The target is a STAS/SEC14 domain-containing protein from Planctomycetia.

Target sequence: MRSSQPVKKHIQLHTFVAANAKHMIAKEFKPSKIEFAAIVYELGEVGDEFEVVAIKFMGEYGYGSAGNGDAAYMIAIRDYIVTCVLPSALIFDLRELEYEWGSAIWDMFRCDEPFATIVSERCNGFLTCGVAKPMFDDVDAALDYLRPRAIQYRTSLSE

Starting minibinder: MSKEERKERRKKELEKLAEELGKPFDKYFIAIIRGDEKADEYYEKFQKVSKELKAAKLELRKLS

Modelled complex:
Amino acid sequence: MRSSQPVKKHIQLHTFVAANAKHMIAKEFKPSKIEFAAIVYELGEVGDEFEVVAIKFMGEYGYGSAGNGDAAYMIAIRDYIVTCVLPSALIFDLRELEYEWGSAIWDMFRCDEPFATIVSERCNGFLTCGVAKPMFDDVDAALDYLRPRAIQYRTSLSE
Amino acid sequence: MSKEERKERRKKELEKLAEELGKPFDKYFIAIIRGDEKADEYYEKFQKVSKELKAAKLELRKLS
Repeated sequence: MRSSQPVKKHIQLHTFVAANAKHMIAKEFKPSKIEFAAIVYELGEVGDEFEVVAIKFMGEYGYGSAGNGDAAYMIAIRDYIVTCVLPSALIFDLRELEYEWGSAIWDMFRCDEPFATIVSERCNGFLTCGVAKPMFDDVDAALDYLRPRAIQYRTSLSE
Repeated sequence: MSKEERKERRKKELEKLAEELGKPFDKYFIAIIRGDEKADEYYEKFQKVSKELKAAKLELRKLS
């Protein structure tokens, strides 16, 4: 059976952070120049909806160990967004991330939720990163892949 | 306790946990910038609050 079209709900960095902003670091204490944005996609049937959150990272990831602070930041942002949204699946949208190499970020792909990665030539260093698979070119392909897996994951959380 | 009373209690608990979530998270970022050896400790505190918050959210989902 075909699911309804996803309902897109934007979590603006400022809006999401503003809801908890009194507990978030001011920009002057941000440990990375990488920016993020989150978009929540609501999928599923009426009365049985679930969320998939796409986290976009933008900017330059430091080469090798120079990116360790970037990795720590990105992973913490993932964990914060997951805590607040409690999604059934994740999309890491890395199309606007300049990335060549660095193993510290590989821990971002160690998460309980099913996930998909969206890549571009800007972050082609992930092509050799098995833990970042599966990879897609766009959000619609990632959502198609994730839909059945998100349903299964959501069901496992109800038990 | 009634279903409505459990739901209201969990909503209040969720609001309190959301306020408590940001403090260790902020301290973690400050510790990373400063090279503070307590960075891992702050992240562990964040993870503890996160786990409680997730549990509260899941319970509210079931009560809806």

The structures and binding effects described here were computed rather than measured, so they may be mistaken.

## Round 1: G22V and F46V

Together, G22V and F46V were expected to hurt binding badly. Gly22, in the binder's first helix, had only grazed the target's His23 and Tyr80, while Phe46, in the second helix, lay against target Asp79 and Tyr80. The variant had no reliable binding pose. Valine may have been too bulky in place of glycine, too short in place of the ring, or both. The starting design remained the current lead.

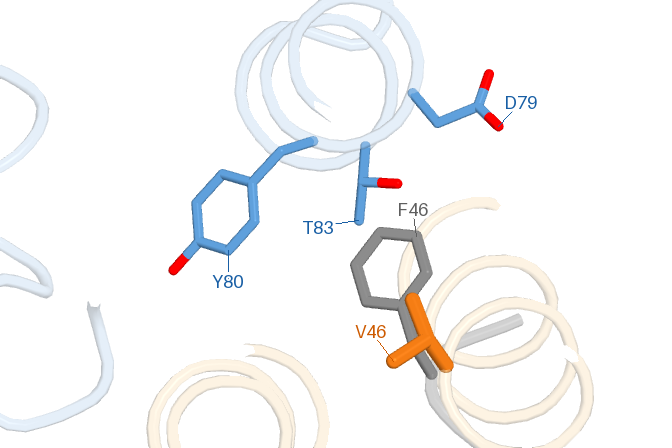
F46V laid onto the earlier pose near target Asp79, Tyr80 and Thr83, with the old side chain gray, the new one orange and target residues blue. These views use one predicted model apiece and draw its polar contacts as dashes; the text goes by what most predictions agree on, which may be fewer bonds.

## Round 2: K23I and D26H

This pair in the first helix was also expected to hurt severely, and was dropped. Binder Lys23 had no stable contact with the target, whereas Asp26 rested against target His23. With no trustworthy pose for the variant, the damage could not be assigned to either mutation.

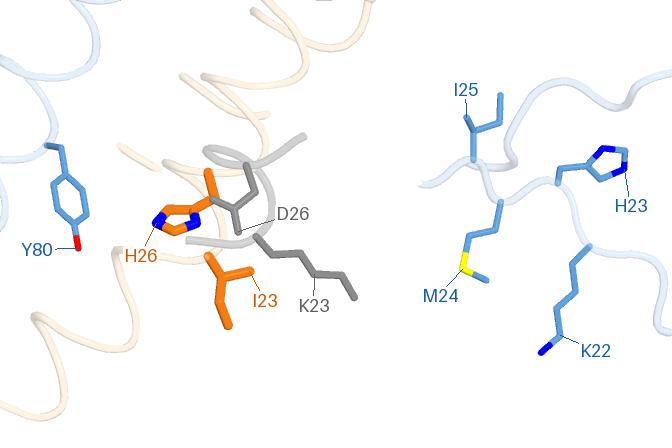
D26H and K23I near target Lys22, His23, Met24 and Tyr80.

## Round 3: D26T

On its own, D26T was expected to do serious harm. Threonine removed the negative charge beside target His23 and added a branch close to the backbone, and the binder no longer settled into a clear pose. Aspartate's charge or shape therefore seemed to matter, and Asp26 stayed.

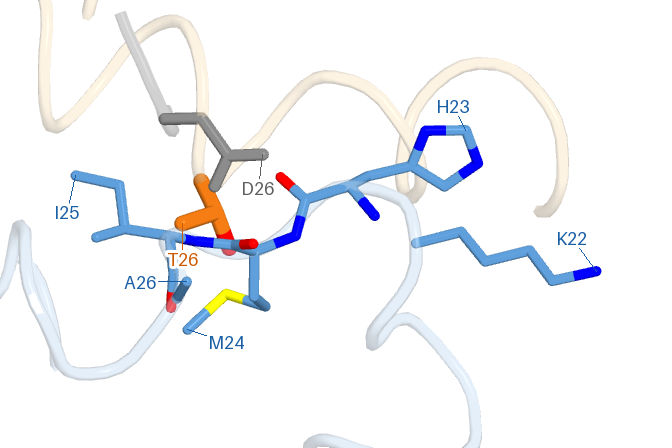
D26T laid onto the earlier pose, beside target His23 and Met24.

## Round 4: K23M and K62E

A large loss in predicted binding followed K23M with K62E. Binder Lys23 lacked a steady partner, and Lys62, at the end of the second helix, touched target Ser158. No dependable pose emerged. Reversing the charge near the target's acidic Glu159 might have been unfavorable, but that mutation was not tested alone. Both lysines were kept.

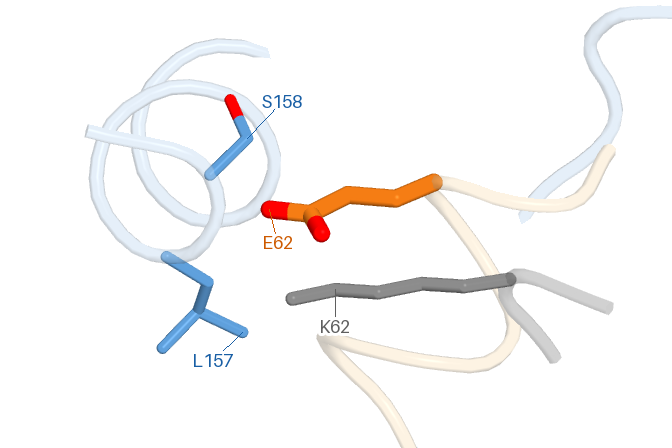
K62E beside target Leu157 and Ser158.

## Round 5: L21H and S50H

These two histidines were expected to hurt greatly. Binder Leu21 had nestled against target Tyr80 and Thr83, and Ser50 had touched and hydrogen-bonded to that same threonine. The variant could not be placed with confidence, perhaps because polar rings fitted poorly where a greasy side chain and a small hydroxyl had been. The current lead was unchanged.

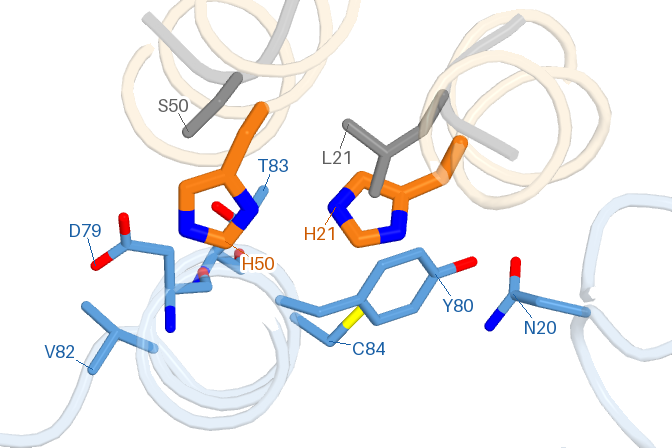
S50H and L21H laid onto the earlier pose, around target Asp79, Tyr80 and Thr83.

## Round 6: R34N

R34N was expected to help. Arg34, at the end of the binder's first helix, had only brushed target Phe29, and the shorter, neutral asparagine made no lasting contact. Binder Phe25 also lost its contact with target Met24. These changes did not explain the gain, but the variant became the current lead.

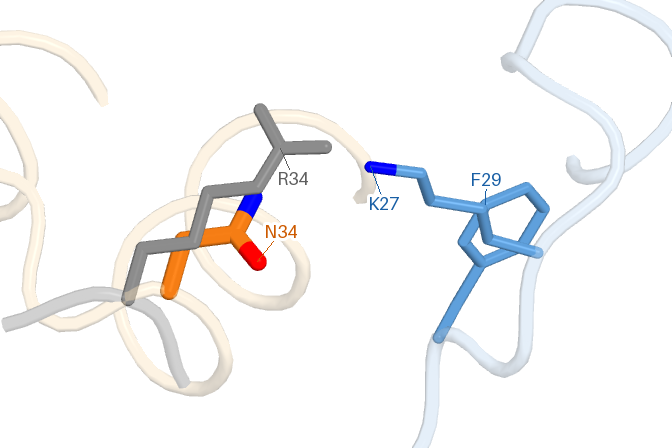
R34N near target Lys27 and Phe29.

## Round 7: L53F

Compared with the current lead, L53F was expected to hurt considerably. Leu53, in the binder's second helix, sat against target Thr83, and phenylalanine left no convincing pose. Both side chains are hydrophobic, so the likely problem was fitting a larger, rigid ring into that space. Leucine was retained.

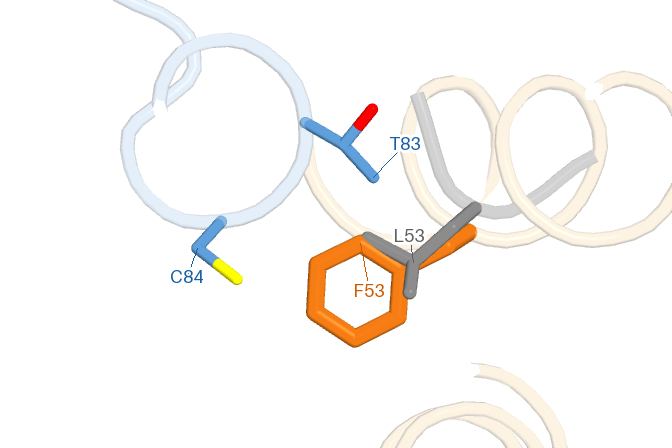
L53F beside target Thr83 and Cys84.

## Round 8: L21V

Predicted binding fell sharply with L21V, which was discarded. The binder's leucine had reached target Tyr80 and Thr83, while the valine variant had no well-defined pose. Valine is shorter and less suited to helices, so either reach or helix stability may have suffered. The earlier histidine variant had also given up this leucine.

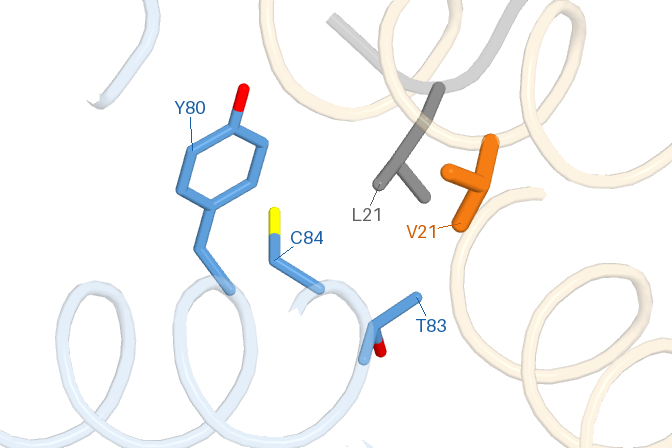
L21V near target Tyr80, Thr83 and Cys84.

## Round 9: I33M and Y43F

The combination of I33M and Y43F was expected to help, and it became the current lead. Binder Ile33 had rested on the target loop of Phe29, Lys30 and Pro31. In a shifted pose, Met33 instead reached target Phe36, Tyr73 and Ile77, a hydrophobic group plausibly suited to its long, flexible side chain. Binder Tyr43 had touched target Ala76 and hydrogen-bonded to Asp79. Phe43 gave up that bond and lay against target Ala72, Ile75 and Ala76.

The shift affected the first helix more widely. Binder Phe25 traded target Ala76 for Thr83 and Cys84, Asp26 gained a hydrogen bond to target Tyr80, and Leu21 came away from target Tyr80 and Thr83. Better hydrophobic packing may explain the gain, though neither mutation could be credited alone.

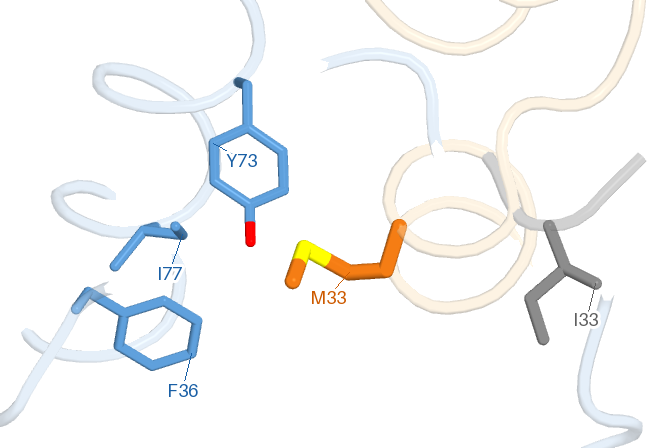
I33M with the old binder laid onto the new pose, near target Phe36, Tyr73 and Ile77.

## Round 10: I30E and F43T

I30E with F43T was expected to make little difference. Binder Glu30 touched target Ala21 just as isoleucine had. Thr43 barely reached target Ala72, losing the ring's packing on Ile75 and Ala76, and the hydrogen bond from binder Asp26 to target Tyr80 disappeared. Those contacts seemed dispensable here, unless the glutamate somehow compensated. The current lead stayed.

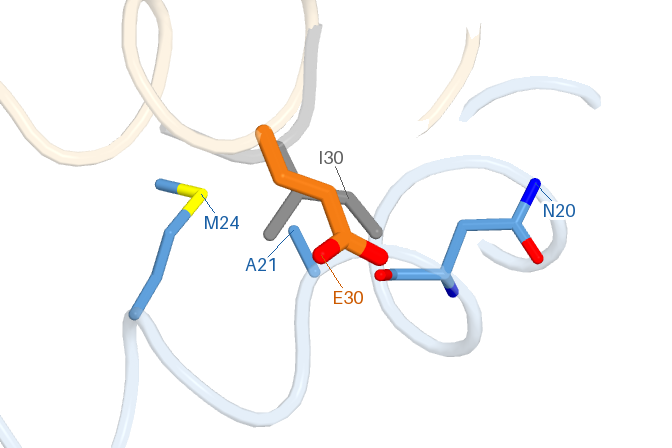
I30E near target Asn20, Ala21 and Met24.

## Round 11: G35V and L58Y

Binding was expected to suffer with G35V and L58Y, so neither was kept. In the binder's connecting loop, Gly35 had skimmed target Phe29 and Pro31, and valine added only glancing contacts with Lys30 and Tyr73. In the second helix, Tyr58 kept leucine's contact with target Leu86 and added Leu157, while binder Phe43 lost target Ala76. The contacts gave no clear cause, though a branched residue might have strained the loop.

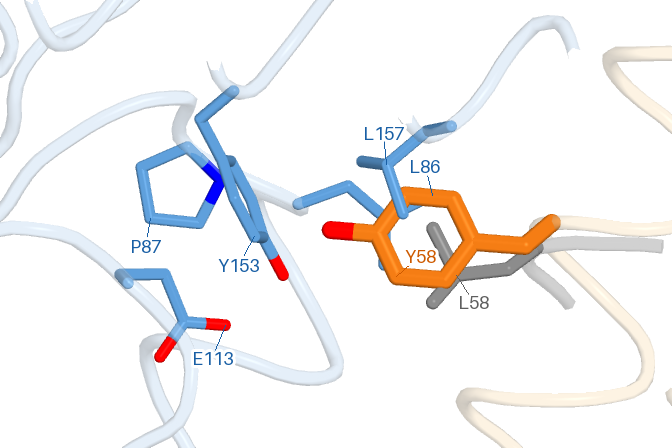
L58Y near target Leu86, Tyr153 and Leu157.

## Round 12: I32E and D36F

These mutations were expected to hurt substantially and were set aside. Binder Ile32 had packed against target Ala76, whereas glutamate only grazed it, along with Pro31, Ala72 and Tyr73. In the binder's loop, Asp36 had no steady partner, but Phe36 reached target Met24. Binder Ser50 also regained its hydrogen bond to target Thr83. Putting a charge on a largely nonpolar patch may have outweighed those gains, although I32E was not isolated.

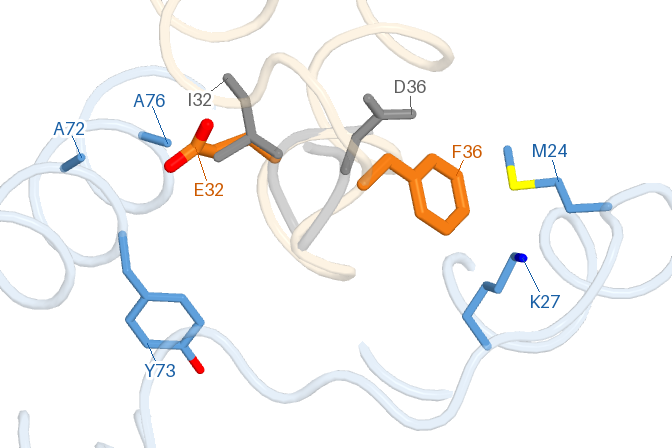
I32E and D36F near target Met24, Tyr73 and Ala76.

## Round 13: S50D

For S50D, the expected harm was large. In the current lead, binder Ser50 lightly touched target Asp79 and Thr83. The aspartate ended up near the target's similarly charged Asp112, in a displaced pose. Binder Phe25 left target Thr83 and Cys84 for Asp79, and Asp26 lost its bond to target Tyr80. Binder Tyr28 gained packing on target Ala76 and a hydrogen bond to Asp79. Charge repulsion probably contributed, and serine was kept.

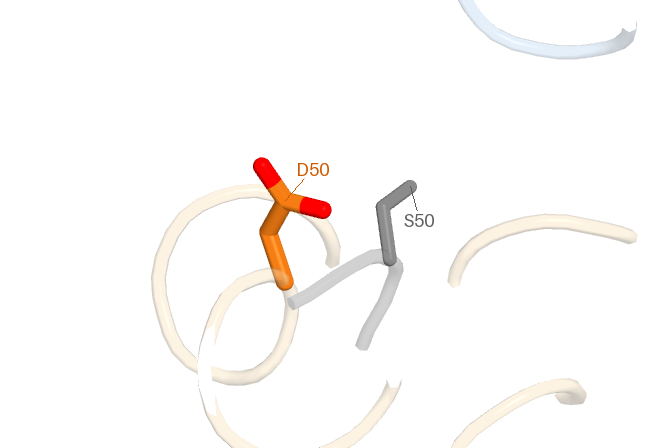
S50D with the old binder laid onto the new pose, with no target residue close enough to be drawn.

## Round 14: G35S

G35S left predicted binding about the same and was not adopted. Serine turned the binder loop's light touch on target Phe29 and Pro31 into firmer packing, while binder Phe43 lost target Ala76. The loop apparently tolerated a small side chain without benefiting from it.

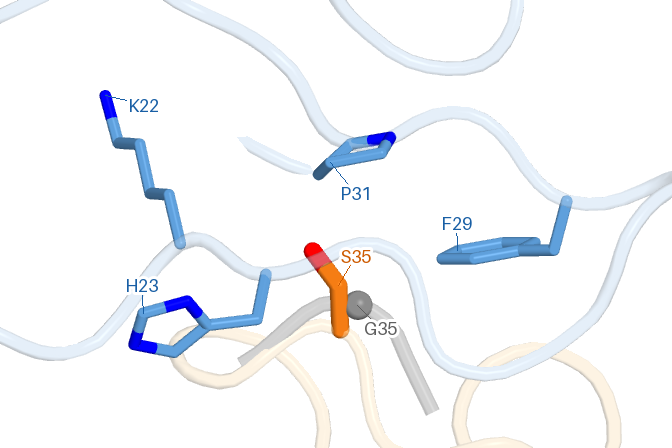
G35S beside target Phe29 and Pro31.

## Round 15: F29L

Trimming the binder's ring with F29L was expected to hurt badly. Phe29, in the first helix, had sat among target Val17, Ala76, Ile77 and Tyr80, and leucine gave no reliable pose. This hydrophobic site seemed to need the size and flat face of the aromatic ring, so Phe29 stayed.

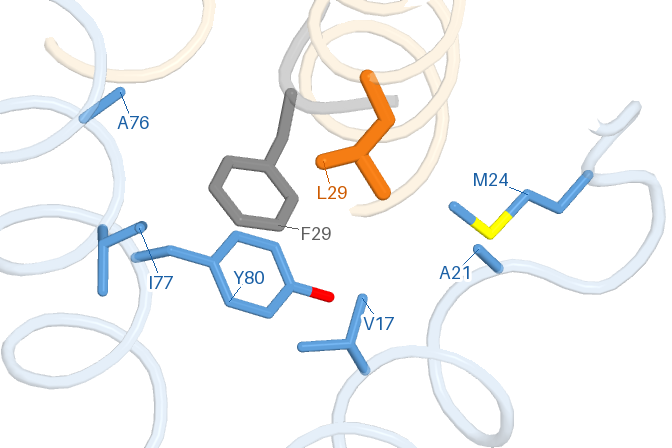
F29L laid onto the earlier pose, among target Val17, Ala76, Ile77 and Tyr80.

## Round 16: S50R

S50R was expected to hurt heavily as well. Where serine had made only light contact, binder Arg50 packed against target Asp79 and formed a salt bridge with it. Binder Gln47 gained a hydrogen bond to that aspartate and Asp26 packed on target Tyr80, but Phe25 lost target Cys84. The mostly added contacts did not explain the drop. Since the histidine, aspartate and arginine variants all fared poorly, position 50 may need to be small and neutral, and it remained serine.

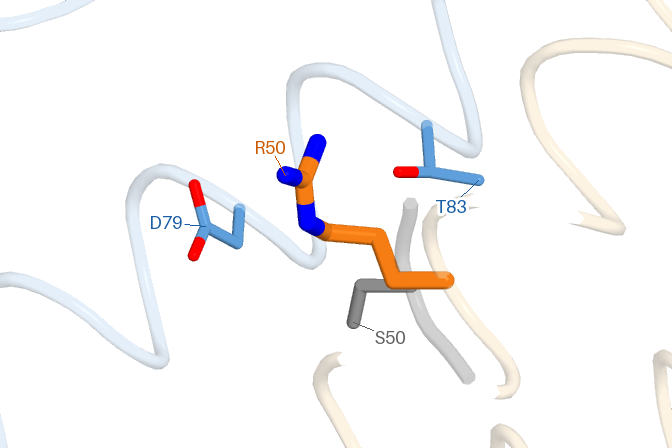
S50R beside target Asp79 and Thr83.

## Round 17: D26M

A steep decline in predicted binding ruled out D26M. Binder Asp26 had touched target Asn20 and hydrogen-bonded to Tyr80, and methionine left the pose unresolved, as threonine and the histidine pair had earlier. The short, charged side chain probably helped position the first helix. The hydrogen bond alone was an unlikely explanation, since round 10 had lost it at little cost.

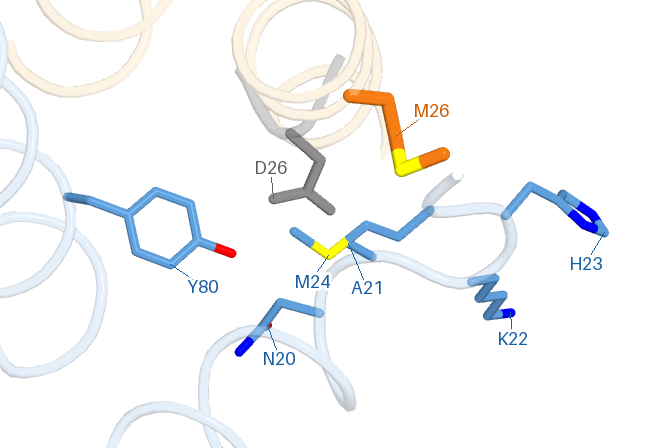
D26M laid onto the earlier pose, near target Asn20, His23 and Tyr80.

## Round 18: F29M and M33F

Exchanging these side chains through F29M and M33F was expected to hurt severely, and the current lead stood. Binder Phe29 had covered target Val17, Ala76, Ile77 and Tyr80, while Met33 reached target Phe36, Tyr73 and Ile77. No credible pose remained despite the unchanged composition, suggesting that shape mattered as well as hydrophobicity. Losing the ring at 29 may have been enough, given the leucine result.

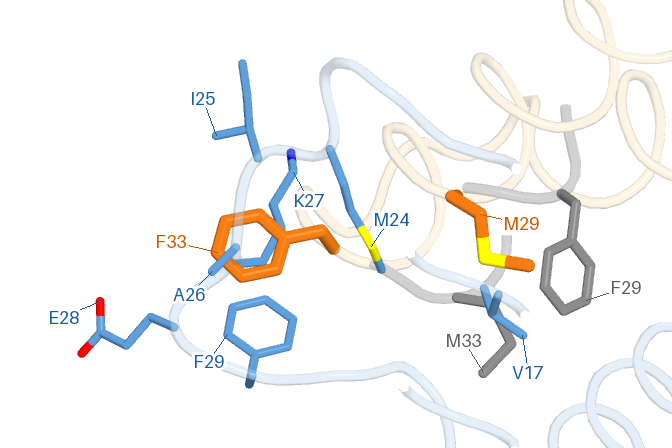
M33F and F29M laid onto the earlier pose, near target Val17, Met24 and Phe29.

## The final design and what the target wants

The best design came from round 9 and carried I33M, R34N and Y43F. It was expected to bind far better than the start, with a confidently predicted interface.

Final sequence: MSKEERKERRKKELEKLAEELGKPFDKYFIAIMNGDEKADEYFEKFQKVSKELKAAKLELRKLS

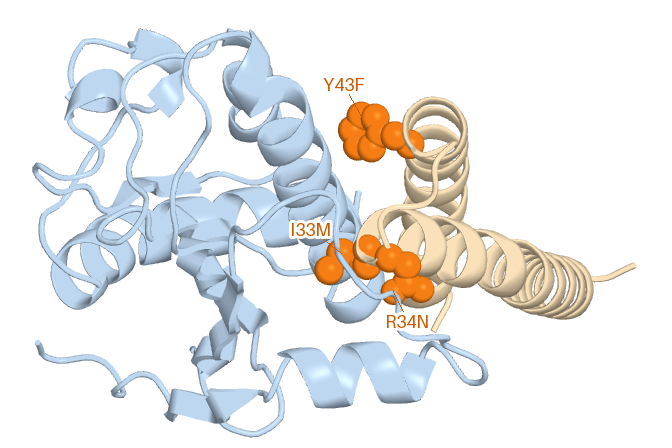
The final complex, with the target pale blue, the binder pale orange and the side chains that differ from the start as orange spheres.

The predictions favored a hydrophobic face covering the target helix from Ala72 to Cys84. On the binder's first helix, that meant aromatic Phe29 against target Val17, Ala76, Ile77 and Tyr80, flexible Met33 reaching target Phe36, Tyr73 and Ile77, and nonpolar Ile32 on target Ala76. Binder Phe25 covered target Tyr80, Thr83 and Cys84, and the neighboring position 26 preferred aspartate.

On the second helix, they favored Phe46 over target Ala76, Asp79 and Tyr80, a small neutral residue at 50, and leucines at 53 and 58 against target Thr83 and Leu86. Binder lysines completed the modelled interface: Lys54 formed salt bridges with target Asp112 and Glu113, while Lys57 and Lys62 hydrogen-bonded to the backbone of target Thr83 and Glu159, respectively. Binder positions 30, 35 and 43 appeared more forgiving.

The predictions argued against losing the ring at 29, replacing Asp26, enlarging Leu53, putting charge or bulk at 50, and probably placing a charge at 32. Shortening Leu21 was also costly in the earlier pose. Extra contacts, even a salt bridge, did not by themselves improve predicted binding.